# A minibinder against a Ralstonia enzyme, replacement by replacement

The starting design was a 91-residue minibinder that laid its fourth and fifth strands against a strand and loop of its target, a lactoylglutathione lyase-related enzyme from Ralstonia solanacearum.

Target sequence: MASVINWFEIPTADFPRAVTFYEHVFDTRLKQEDMGELRMGVFPAGETTVHGALVHGQGFAPSDRGSVLYLNAPDLDTVLERVNGNGGQCVFGPMTLPDHMGRIAHIVDTEGNRIGLHEPDATTQAYLLQP

Starting design: GRTSEDSVTVDGEKVTATLSVLEDGGNYLLLRIEYESGEEQELPIPTLWVKNPDPDNPAEFEFSDYNTKITFRLRLYYNPETEEVRITIRQ

On binder strand 4, Gln41 and Leu43 gathered around the target's Phe92. On strand 5, Phe61 and Phe63 leaned on the target's Met95, while Glu62 and Ser64 formed backbone hydrogen bonds with the same target loop. Trp49 and Tyr66 reached in from the binder's own loops.

All structures and binding changes described here were computed, and none was measured in the lab. Each mutant was made from the best design so far and compared with it.

## Along the target's Met95 loop

With S64Y, predicted affinity for the target decreased. Ser64, on strand 5, had paired its backbone with that of the target's Pro94, but the mutant could not be placed confidently on the target. A bulky ring may be hard to fit where the backbones run so close.

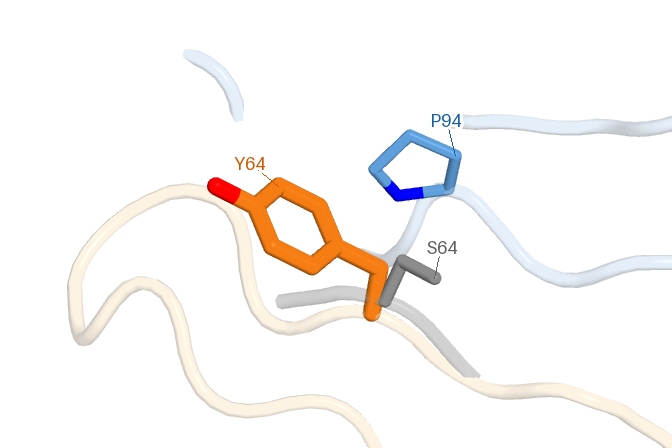
S64Y beside the target's Pro94, with the old side chain in gray, the new one in orange and the target in blue. Only one of the repeated predictions is pictured each time, with dashes for its possible hydrogen bonds; the description keeps to bonds found in a majority of the models.

Swapping in I45M made a far stronger predicted binder, and the replacement was kept. At this strand 4 position, isoleucine and methionine both only grazed the target's Met95, so the contacts did not explain the gain. The flexible, unbranched methionine may simply have settled in more easily.

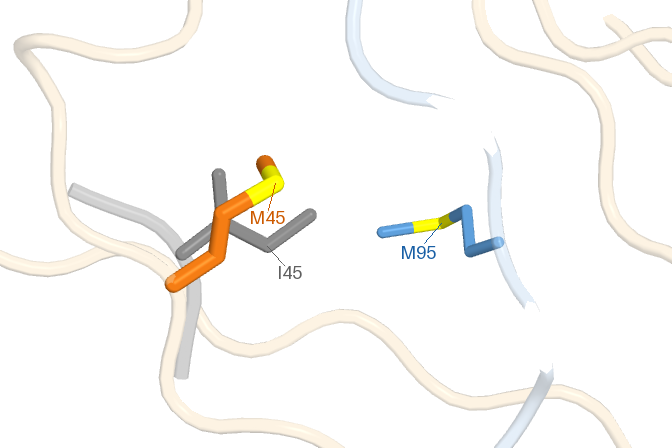
I45M next to the target's Met95.

Computed binding for E62R was essentially unaltered, and Glu62 stayed. Either residue made the backbone hydrogen bond from strand 5 to the target's Thr96. That bond needs no particular side chain, which may be why a charge reversal was tolerated.

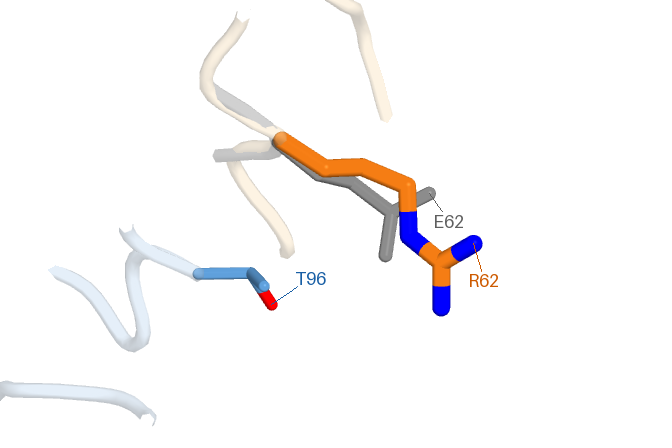
E62R with the target's Thr96.

The mutant with F63Q and R75K was expected to bind more avidly than the best design so far, and both replacements were carried forward. Phe63 had covered the target's Phe92, Gly93 and Met95, whereas glutamine rested only on Met95. The binder's Ile33 now reached Phe92, although its Gln41 lost a hydrogen bond to the Gly93 backbone. Position 75, on strand 6, made no lasting target contact either way, but neither replacement could be credited alone.

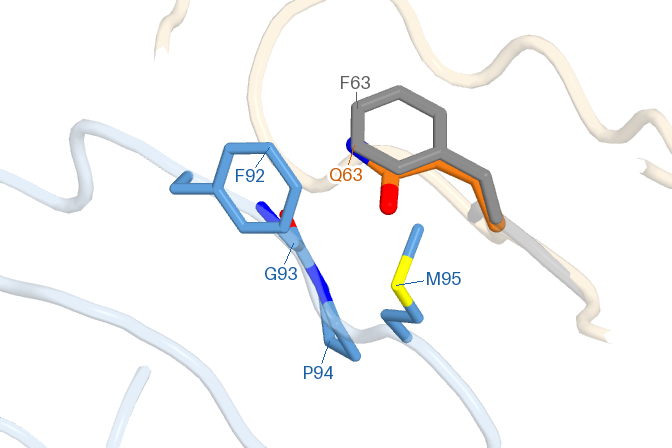
F63Q against the target's Phe92, Gly93, Pro94 and Met95.

## Strand 4 and the nonpolar contacts

With E42R, predicted affinity fell sharply. The backbone of Glu42, on strand 4, had hydrogen-bonded to the target's Arg114, and the mutant found no reliable binding position. Turning a negative charge positive in the vicinity of an arginine may have introduced repulsion.

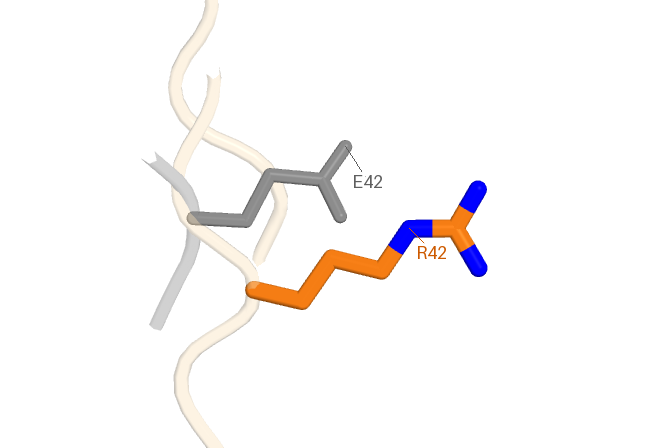
E42R, laid onto the earlier design's pose.

Bringing in F61I and E62D together left a far weaker predicted binder. On strand 5, Phe61 had nestled against the target's Met95, Leu97 and Pro98, next to the backbone bond from Glu62 to Thr96. No trustworthy complex emerged afterward. Losing the ring was a plausible cause, though aspartate also tends to suit strands poorly.

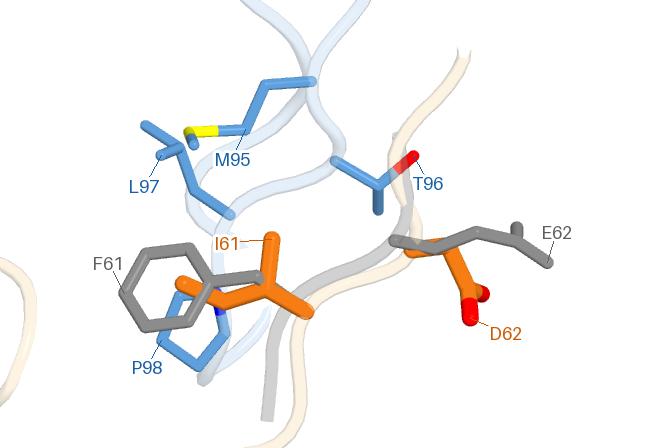
F61I and E62D along the target's Met95, Thr96, Leu97 and Pro98.

For E42V, the computed result was much weaker binding. Valine kept the backbone hydrogen bond to the target's Arg114, so that bond was not the whole story. Like arginine, valine removed a negative charge, suggesting that Glu42 supplied a longer-range attraction.

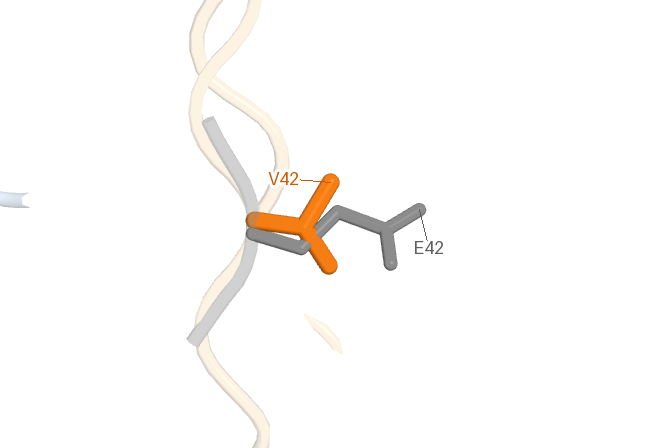
E42V on the binder.

The mutant with L43F and F61M was predicted to bind less avidly than the best design so far. On strand 4, Phe43 kept leucine's contacts with the target's Phe92, Ile104 and His106. Met61 held the target's Met95 and Pro98 but let go of Leu97. On binder strand 3, Leu31 and Ile33 also came away from Met95 and Phe92, respectively, so the pair seemed to loosen the wider nonpolar fit.

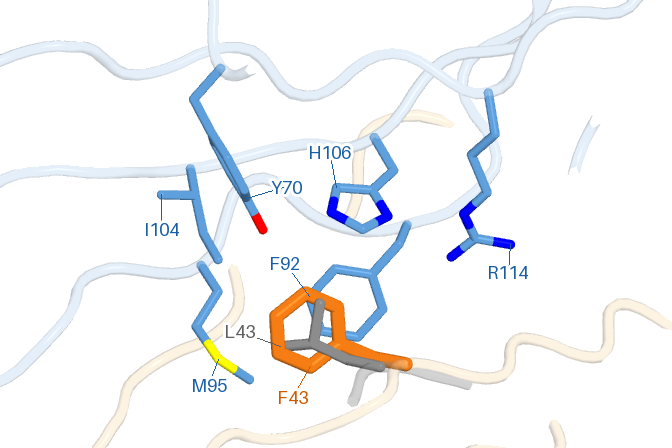
L43F among target residues including Phe92, Ile104 and His106.

With W49T and F61E, modelled affinity dropped steeply. Trp49 had extended from a binder loop onto the target's Leu97, Met101 and Ile104, sharing Leu97 with Phe61. The mutant had no convincing placement, probably because a small polar residue and a charged one were poor substitutes for aromatic rings on this greasy patch.

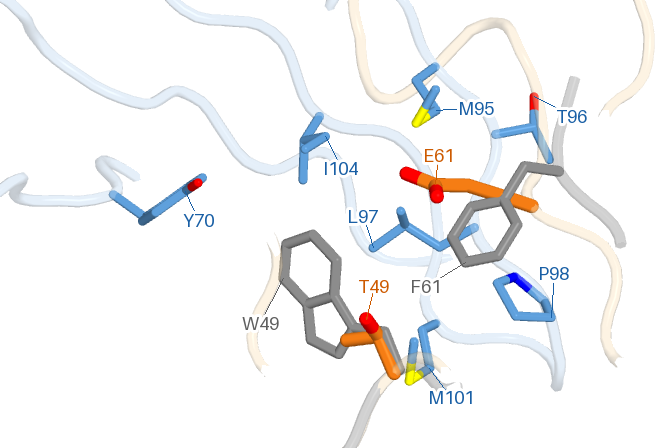
W49T and F61E, laid onto the earlier design's pose, near target residues including Leu97, Pro98, Met101 and Ile104.

Swapping in E42P gave a far weaker binder in the prediction. The complex became too uncertain to show whether the bond to the target's Arg114 survived. Proline removed the negative charge, as the other replacements here had, and its lack of a backbone NH could also have disrupted strand 4.

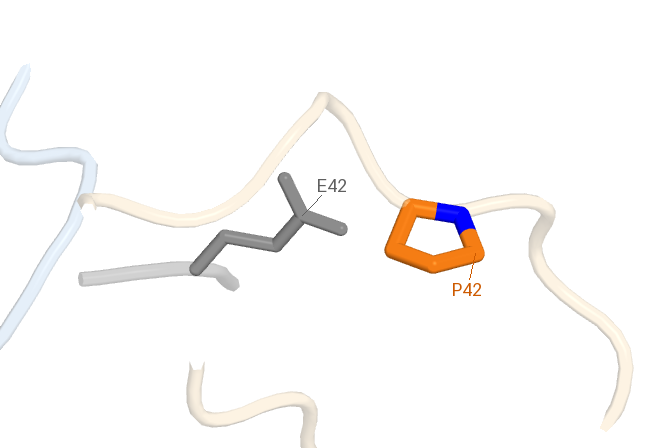
E42P, superimposed on the earlier design's pose.

Computed binding for P44E was tighter, and this mutant became the best design so far. Neither residue at this strand 4 position touched the target consistently, leaving no direct explanation. Removing a proline may have made the strand more regular, or the added negative charge may have helped from a distance.

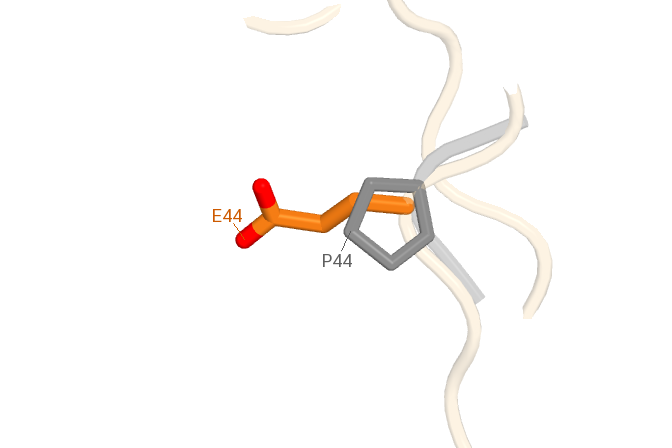
P44E on the binder.

## Around the target's Phe92 and Pro94

The mutant with Q63F and K75R was expected to bind about as avidly as the best design so far, so Gln63 and Lys75 stayed. Phenylalanine restored packing against the target's Phe92, Gly93 and Met95, which glutamine by now only brushed, and position 75 still made no steady contact. The binder's Gln41 regained its bond to Gly93, but its Ile33 left Phe92 and its Leu43 left Ile104. Undoing the earlier pair at no clear cost suggested that its benefit depended on the surrounding sequence, which now included Glu44.

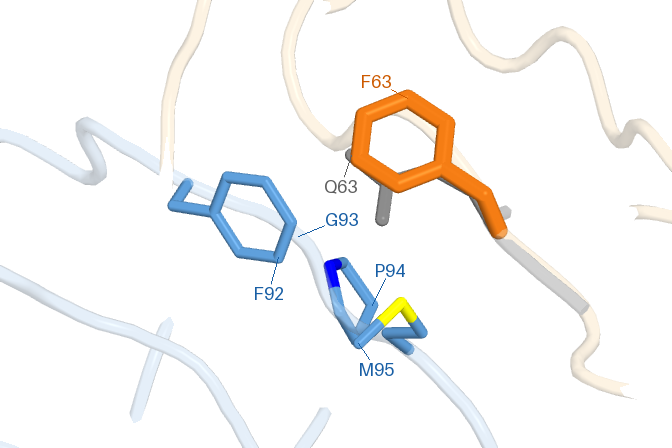
Q63F facing the target's Phe92, Gly93, Pro94 and Met95.

With F61V and S64V, both on strand 5, predicted affinity decreased greatly. Val61 touched the target's Met95 and Pro98 but fell short of Leu97. Val64 kept the backbone bond to the target's Pro94 and added packing there, and the binder's Tyr66 regained a hydrogen bond to the target's Leu80 backbone. Meanwhile, the binder's Leu31 and Ile33 both lost Phe92. The lost packing apparently mattered more than the additions.

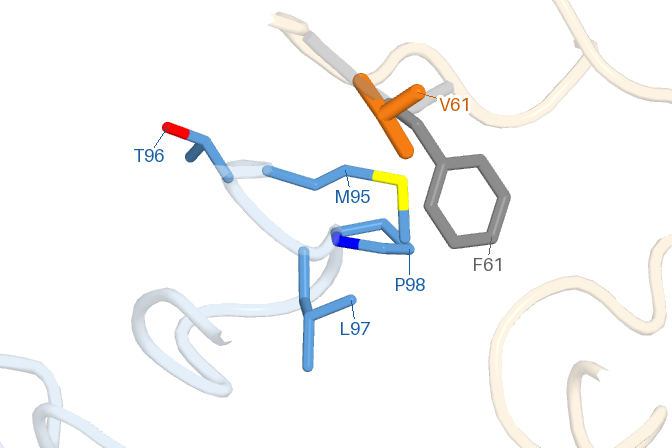
F61V beside the target's Met95, Thr96, Leu97 and Pro98.

Putting in Q41F produced a much weaker predicted binder. The ring lay against the target's Val91 and Phe92 just as the strand 4 glutamine had, and the binder's Gln63 even gained packing on Phe92. These contacts did not account for the loss.

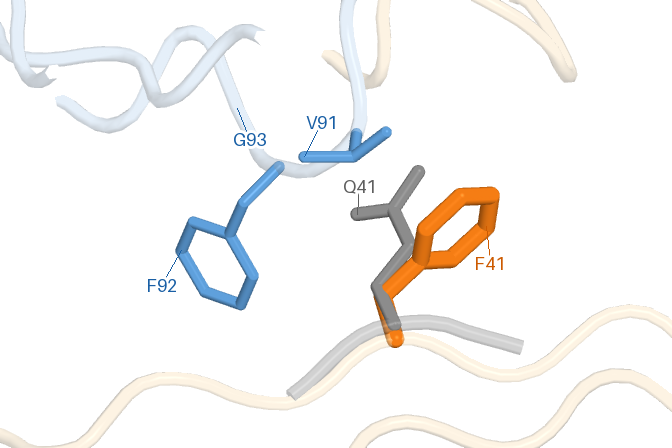
Q41F with the target's Val91, Phe92 and Gly93.

For L43F with S64F, computed binding was far weaker. Leu43 had fitted against the target's Phe92, Ile104 and His106, and Ser64 had bonded to its Pro94, but the mutant settled into no dependable arrangement. Crowding was plausible at either site, since every mutant that enlarged one of them had fared worse.

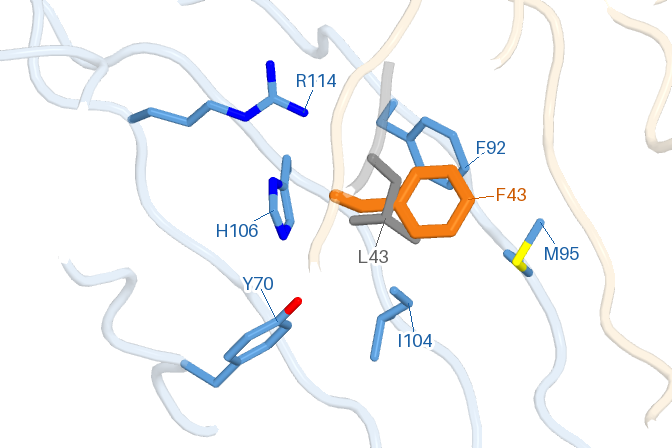
L43F, laid onto the earlier design's pose, among target residues including Phe92, Ile104 and His106.

## From the target's loop to its helix

The binder with F61E alone was predicted to bind far less avidly than the best design so far. Glutamate still met the target's Leu97 and Pro98, but traded Met95 for Thr96. Elsewhere, the binder's Ile33 lost Phe92 while its Gln41 recovered the bond to Gly93. This mutant isolated position 61 and supported the idea that this nonpolar stretch of loop suited a broad aromatic side chain.

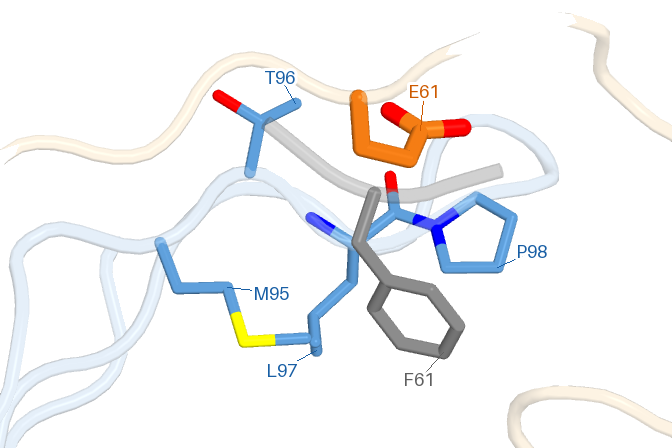
F61E along the target's Met95, Thr96, Leu97 and Pro98.

With M45R, expected affinity fell a long way. Met45, on strand 4, had only skimmed the target's Met95, yet the arginine mutant could not be positioned with any confidence. A positive charge may have been unwelcome beside that nonpolar side chain and the target's nearby Arg65.

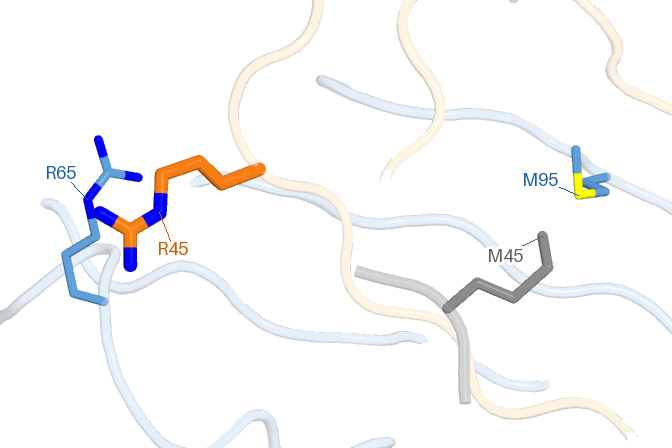
M45R, laid onto the earlier design's pose, with the target's Arg65 and Met95.

Swapping in Y66L left a far weaker predicted binder. From its loop, Tyr66 had rested on the target's Cys90 and helix residues Leu80 and Asn84, with a backbone hydrogen bond to Gly93. Leucine kept Leu80 and Cys90 and picked up Pro94, but lost Asn84 and that bond. The binder's Asn67 also lost its hydrogen bond to the Cys90 backbone, and its Leu43 left Ile104. New contacts from the binder's Gln41, Met45 and Ser64 apparently could not compensate, suggesting that tyrosine helped seat the whole loop.

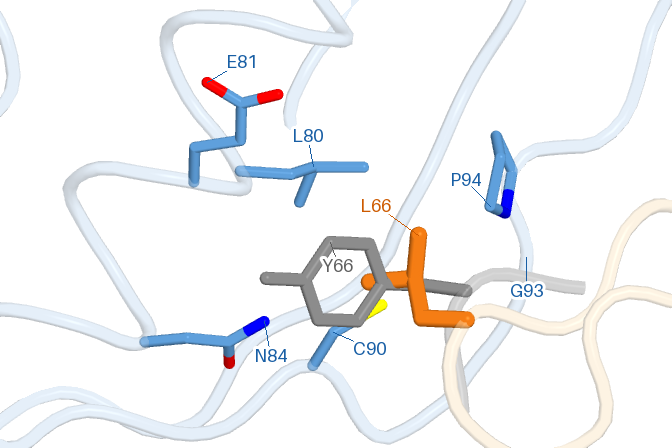
Y66L among target residues including Leu80, Asn84, Cys90, Gly93 and Pro94.

## The interface as a whole

The best design overall carried I45M, F63Q, R75K and P44E, and its predicted binding was far better than that of the starting design.

Final design: GRTSEDSVTVDGEKVTATLSVLEDGGNYLLLRIEYESGEEQELEMPTLWVKNPDPDNPAEFEQSDYNTKITFRLKLYYNPETEEVRITIRQ

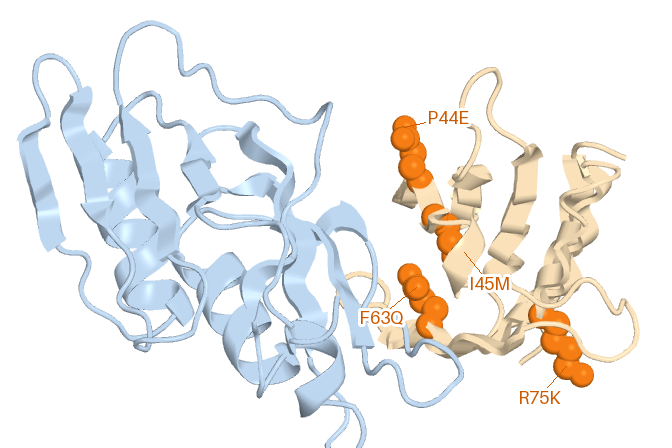
The final complex, with the target in pale blue, the binder in pale orange and the side chains that differ from the start as orange spheres.

The predictions favored a binder that paired its backbone with the target's loop through positions 62, 64 and 66, and covered the nearby nonpolar surfaces with aromatic rings. Phe61 spanned the target's Met95, Leu97 and Pro98, and Tyr66 bridged its helix and Cys90. Trp49 covered the target's Leu97, Met101 and Ile104, though it was never tested alone.

On binder strand 4, the predictions favored glutamine at 41, glutamate at 42 and 44, a moderately sized leucine at 43 and a flexible, uncharged methionine at 45. Strand 5 allowed some freedom, with glutamate or arginine at 62 and, in the final background, glutamine or phenylalanine at 63, each with its partner at 75.

The changes to avoid, by these predictions, were bulky rings at 41 and 64 and possibly 43, arginine at 45, loss of the acidic residue at 42, and smaller or charged substitutes for the aromatic anchors.